Substitutions in a minibinder against mitochondrial ATP synthase subunit delta

The target is the delta subunit of mitochondrial ATP synthase from Rhabditida. The site combines a helical surface, where aliphatic side chains lie among charged ones, with neighbouring strands and loops rich in serines and acidic residues.

Target sequence: MLARTIQRFSVVAKRGYAAAAPAANANPEELRLTFASPDTAVFSNAVVKQVDVPTLAGMVGVLANHVPTIGVLKPGVVSVTTNEGTVQRLFVSSGTLSVNIDGSCQVLAEEVLKVEEIDESAARAELDAAQRASGEGSEVARAEAQIRAEVAEALIKAATNQQ

Starting binder, 92 residues: SRLAVYRRLLEILREQLESGDPSYASLKRALREHREILKADFLVQLLMIVVFRLTKKEDESDEERKEATRRYLREMIERAEARIRALEAEQQ

Here is the predicted structure of the unmutated complex.
Amino acid sequence: MLARTIQRFSVVAKRGYAAAAPAANANPEELRLTFASPDTAVFSNAVVKQVDVPTLAGMVGVLANHVPTIGVLKPGVVSVTTNEGTVQRLFVSSGTLSVNIDGSCQVLAEEVLKVEEIDESAARAELDAAQRASGEGSEVARAEAQIRAEVAEALIKAATNQQ
Amino acid sequence: SRLAVYRRLLEILREQLESGDPSYASLKRALREHREILKADFLVQLLMIVVFRLTKKEDESDEERKEATRRYLREMIERAEARIRALEAEQQ
Repeated sequence: MLARTIQRFSVVAKRGYAAAAPAANANPEELRLTFASPDTAVFSNAVVKQVDVPTLAGMVGVLANHVPTIGVLKPGVVSVTTNEGTVQRLFVSSGTLSVNIDGSCQVLAEEVLKVEEIDESAARAELDAAQRASGEGSEVARAEAQIRAEVAEALIKAATNQQ
Repeated sequence: SRLAVYRRLLEILREQLESGDPSYASLKRALREHREILKADFLVQLLMIVVFRLTKKEDESDEERKEATRRYLREMIERAEARIRALEAEQQ
């Protein structure tokens, strides 16, 4: 069984992530990406050219033979470049990046949303609503409003290619 | 339909509000259980993203946590009800 996922804990944080990684990476000169949420796998041990991941330490570009690294995702766009040069953009809000010494890479996110599915006008309306709510309501409601604003801003940037 | 998504959301929120031990963790679990239906609407998907990020803000005391959670659930219910009314008006 491949999925010993750990959600909030360490490098391999989430159990129950979809399409658990295959057991072997036969070619370390290839970048093999698993990019998944708990209910879906966007990429499952797929050979790709490059992955660009928004982390708390900044944007991380991962190619084949990248040094081992661990990162924490921040709200923003993960960009996956296929070997044919096409780019798939996916919005994430939280999760982890793991680049392993065997050439495999995992991006495990709590939620994944295709950038094409972002409703920019709804995100802008949400930002406005969140800003109004930031000074009102319960302590949790005000904390929620700050998170709503941060997420809405990142969604707007993703929809307008400003990420 | 969008109404069906919001009605399902409202059911989940009300069940959480009526539970004897409401928490952001239990709400997160309930939303995740119905994710396939709920993510059909962008605003509901955005709400789930926000709830999933809230765990760092939970109160320390058990009773304060429960009351804060109940207060938040009531606010979410009000927002969901308002959205349902708006969608129903669009269908007229």

Binder helix 3 runs across the site, with F42 and L46 near target L155, and F52 and R53 at the target's loops. Helix 2 offers basic side chains to target D39, E110 and E111, while helix 4 lies near target V140 and E144. All structures and binding outcomes here are computed, and none is measured. Each design is made from, and compared with, the best one so far, called the reference.

The F52→D variant's predicted affinity rises above that of the starting binder. The phenylalanine on helix 3 rests against target E111, whereas the aspartate hydrogen bonds to target S93 and S94. Pairing with these serines seems to outweigh the cost of a carboxylate near target E110. This design becomes the reference.

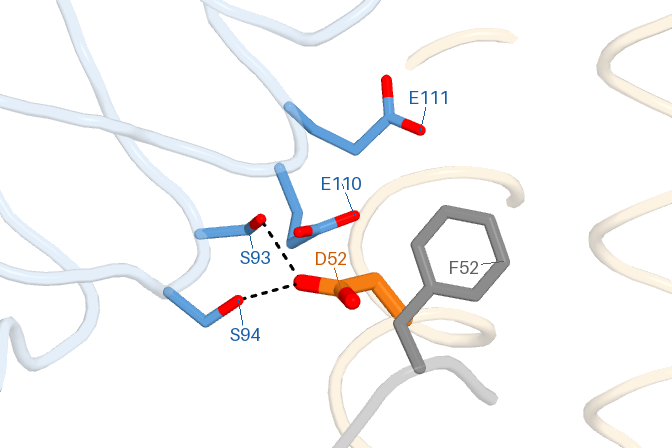
F52→D beside target S93, S94, E110 and E111, with the old side chain gray, the new one orange and target residues blue. These views use one predicted model apiece and draw its polar contacts as dashes; the text counts only contacts that most of the models share.

The design with F42→V, D52→N and R53→M is expected to bind less avidly than the reference. The valine meets target E117 instead of I118, D119 and A122. The asparagine keeps the hydrogen bond to target S94 but not S93, and the methionine cannot make the arginine's bond to the S93 backbone. Any of these losses along helix 3 could be responsible.

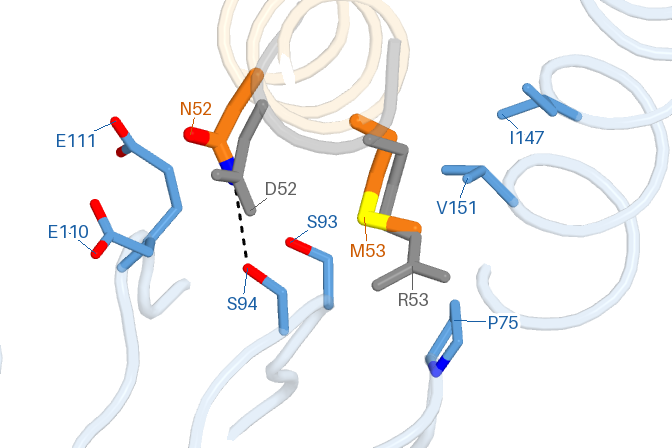
R53→M and D52→N with target P75, S93, S94, E110, E111 and V151.

Against the target, the form with L46→F and R53→Q is predicted to perform better than the reference. The ring keeps the leucine's contacts with target E126 and L155 and also reaches R148, V151 and A152. The glutamine preserves the bond to the target's S93 backbone. Fuller packing on the helical surface is a plausible cause, though neither substitution is tested alone. Both are carried forward.

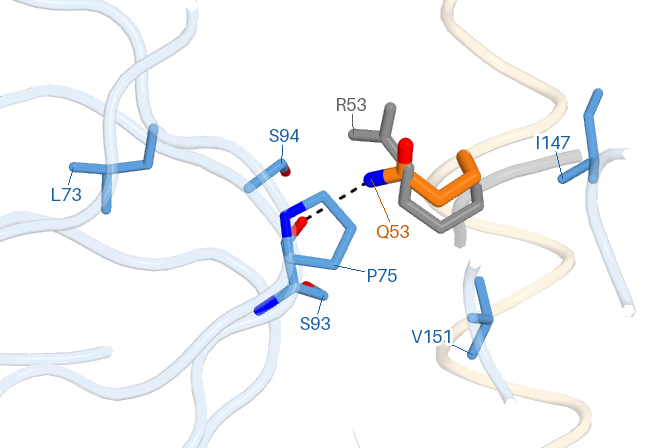
R53→Q among target L73, P75, S93, S94, I147 and V151.

The binder bearing Y72→F is modelled to stick as well as the reference. Without its hydroxyl, this helix 4 ring only grazes target E144, against which the tyrosine rests. The hydroxyl apparently adds little, and the reference is unchanged.

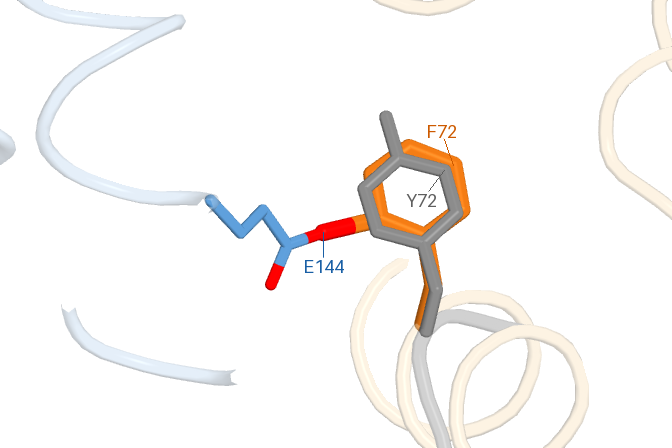
Y72→F next to target E144.

The K57→I variant's computed affinity stays level with the reference. Either side chain in this binder loop lies against target I147, so the lysine's methylenes may already supply what the contact needs. Binder M48 loses touch with target E111, and the substitution is not kept.

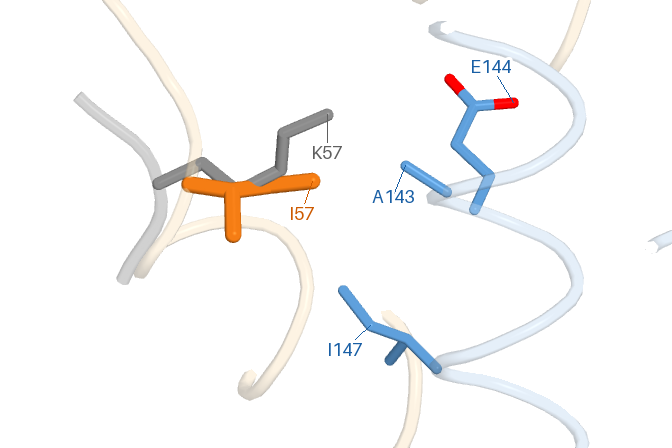
K57→I near target A143, E144 and I147.

The F42→L variant is predicted to bind far less avidly than the reference. The phenylalanine sits among target I118, D119, A122, A123 and L155, but the leucine reaches only E117. Binder F46 and I49 also come away from target V151. Hydrophobicity alone is evidently insufficient: the ring's size and shape probably help seat helix 3.

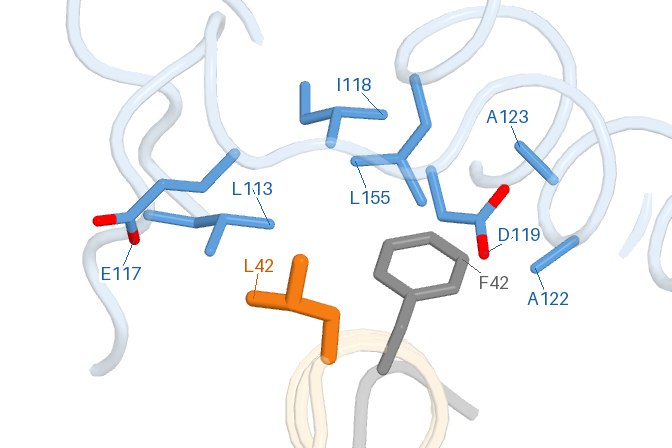
F42→L with target L113, E117, I118, D119, A122, A123 and L155.

The form with F42→N, K56→H and R79→H performs far worse than the reference in the prediction. The asparagine leaves the ring's patch and bonds to the backbone of target E117. Binder H56 retains the hydrogen bond to target S94, while H79 on helix 4 loses both a salt bridge to target E126 and a like-charge approach to R148. Given the leucine result, losing F42 could explain much of the drop.

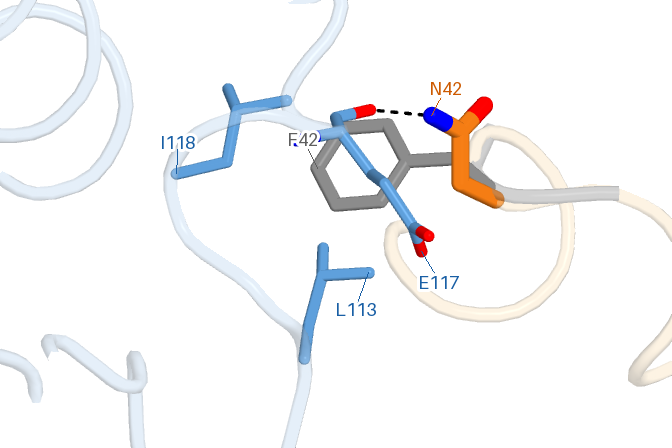
F42→N near target L113, E117 and I118, with the old binder superimposed on the new pose.

The binder bearing D59→F, Y72→F and M76→E is predicted to stick better than the reference. Loop position 59 has no persistent target contact before or after. On helix 4, F72 still lies against target E144, and E76 just brushes target R148. Those opposite charges may help, but the contacts do not really explain the gain, and Y72→F alone is neutral. All three substitutions enter the reference.

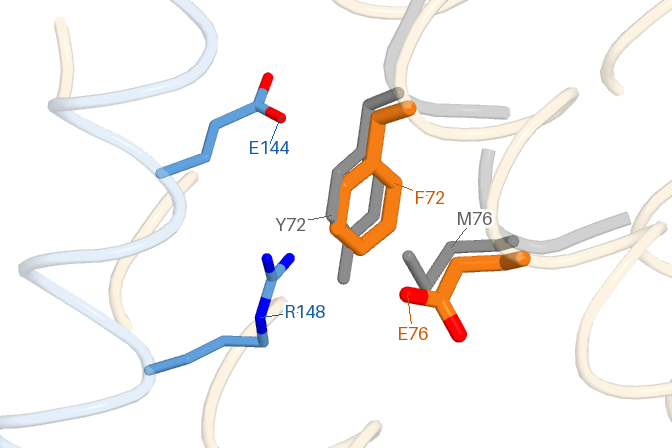
Y72→F and M76→E beside target E144 and R148.

With F46→K, D52→L and F72→Q, predicted affinity sinks far below the reference. The lysine trades the ring's broad packing for a glancing contact with target E126. The leucine cannot hydrogen bond to target S93 and S94, and the glutamine drifts off target E144. Separate parts of the interface suffer together, so the blame cannot be divided.

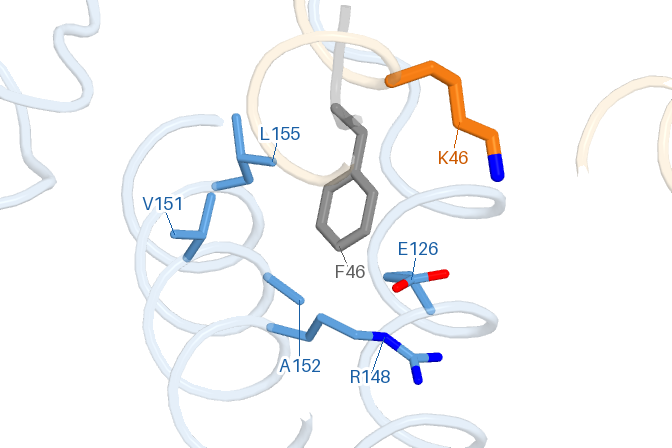
F46→K with target E126, R148, V151, A152 and L155.

The design with K28→Y, F46→S and D52→E is expected to bind about as well as the reference. On helix 2, the tyrosine replaces a salt bridge to target E110 with a hydrogen bond to E111. The glutamate keeps the bonds to target S93 and S94, while the serine scarcely reaches target L155. Either the ring at binder position 46 matters less than its contacts suggest, or the other changes compensate. The reference stands.

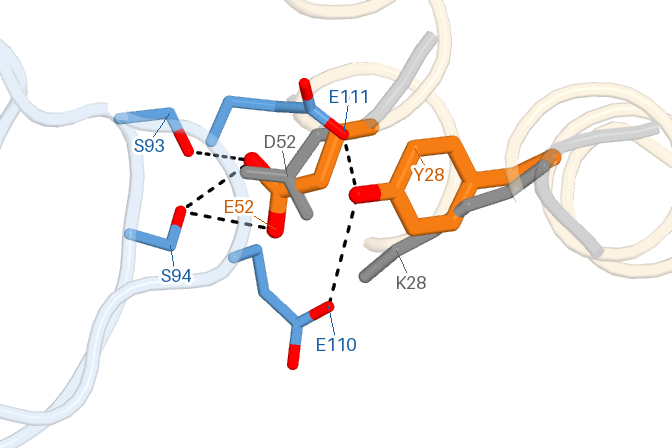
D52→E and K28→Y beside target S93, S94, E110 and E111.

The form with R35→E, F42→H and D52→L is computed to perform far worse than the reference. Reversing the charge on helix 2 removes salt bridges to target D39 and E111 and puts a carboxylate beside D39. The histidine bonds to the target's E117 backbone but gives up most of the phenylalanine's packing, and the leucine again forfeits the serine bonds. Each change could contribute.

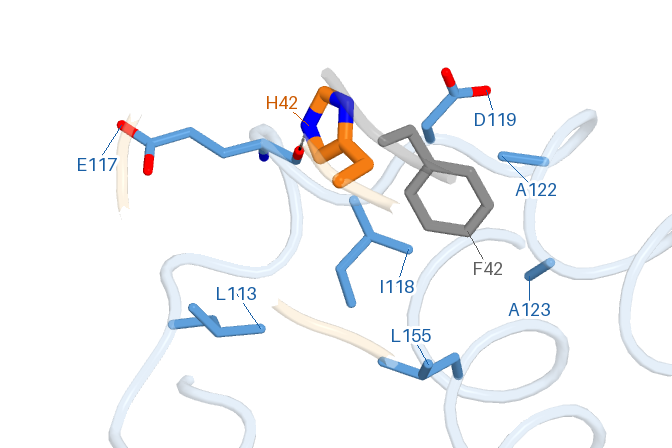
F42→H among target L113, E117, I118, D119, A122, A123 and L155.

The binder bearing F42→H, F46→I and L54→G is modelled to stick far worse than the reference. The histidine only skims target E117 and D119, the isoleucine covers just A122 and L155, and the glycine loses the leucine's contact with target E144. Packing thins along helix 3, and glycine may also destabilize the helix itself.

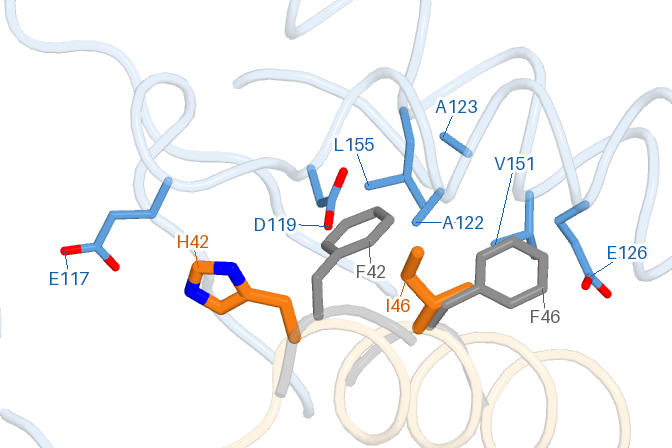
F42→H and F46→I with target E117, D119, A122, E126, V151 and L155.

With R71→F and F72→Y, predicted affinity stays level with the reference. Binder F71 lies against target A141 and E144, giving up the arginine's salt bridge to E144, and the restored tyrosine also contacts E144. This part of helix 4 seems tolerant, and neither substitution is kept.

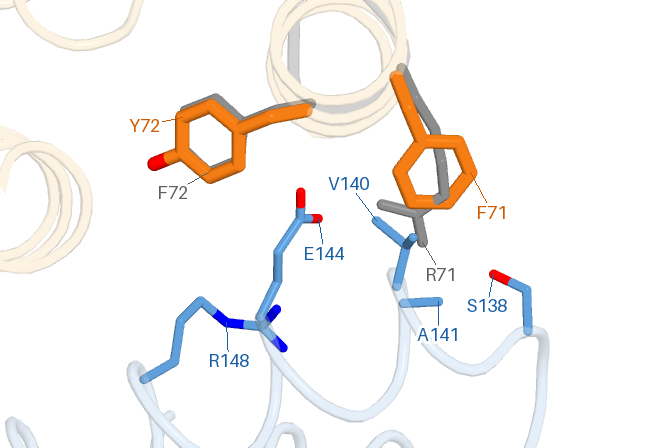
R71→F and F72→Y near target S138, V140, A141, E144 and R148.

The R35→L variant is expected to bind about as well as the reference. The leucine simply leans on target D39, without the arginine's salt bridges to D39 and E111 or its bond to the V112 backbone. Those interactions appear dispensable, perhaps because water competes for them. The reference retains R35.

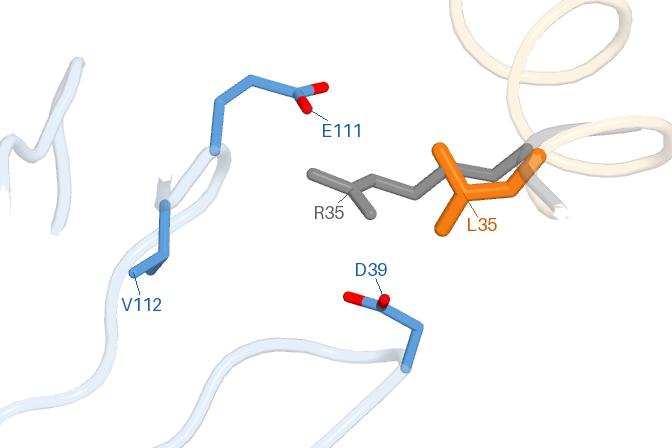
R35→L beside target D39, E111 and V112.

The form with K28→A, L43→K and V50→E is predicted to perform worse than the reference. The alanine loses the salt bridge to target E110, and the lysine touches target A122 but not E126. The glutamate on helix 3 gains a salt bridge to target R148, yet sits close to target E126. Repulsion and partial burial of the charge may cancel that gain, though this design isolates no single cause.

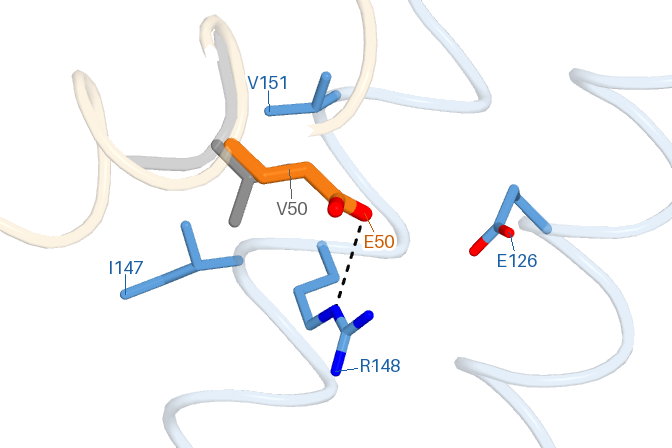
V50→E among target E126, I147, R148 and V151.

The best design overall carries F52→D, L46→F, R53→Q, D59→F, Y72→F and M76→E. It is predicted to bind far better than the starting binder, and its interface is modelled with confidence.

Final sequence: SRLAVYRRLLEILREQLESGDPSYASLKRALREHREILKADFLVQFLMIVVDQLTKKEFESDEERKEATRRFLREEIERAEARIRALEAEQQ

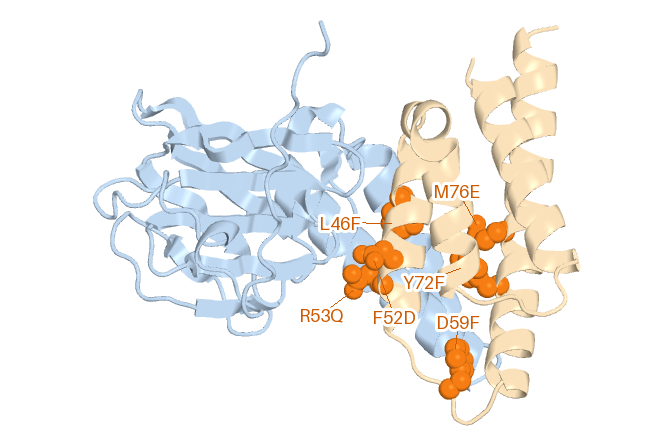
The whole final complex, with the target pale blue, the binder pale orange and side chains that differ from the start as orange spheres.

The predictions favor a binder anchored through helix 3, with the clearest evidence at positions 42 and 52. Position 42 wants phenylalanine against target L113, I118, A122, A123 and L155. Even leucine fares far worse, and every design with valine, asparagine or histidine there loses ground. Position 52 wants a hydrogen-bonding partner for target S93 and S94: aspartate improves on phenylalanine, and glutamate appears acceptable in combination.

Around these anchors, the favored binder has F46, I49 and V50 covering target V151 and its neighbours, and Q53 bonding to the target's S93 backbone, although one design loses F46 at no net cost. Helices 2 and 4 look more permissive, since designs lacking the salt bridges of binder R35 or R71 hold level. Above all, the predictions argue against replacing F42 or putting a hydrophobic residue at position 52. More tentatively, because these changes come only in combination, they discourage acids at binder positions 35 and 50, beside the target's own carboxylates, and glycine within helix 3.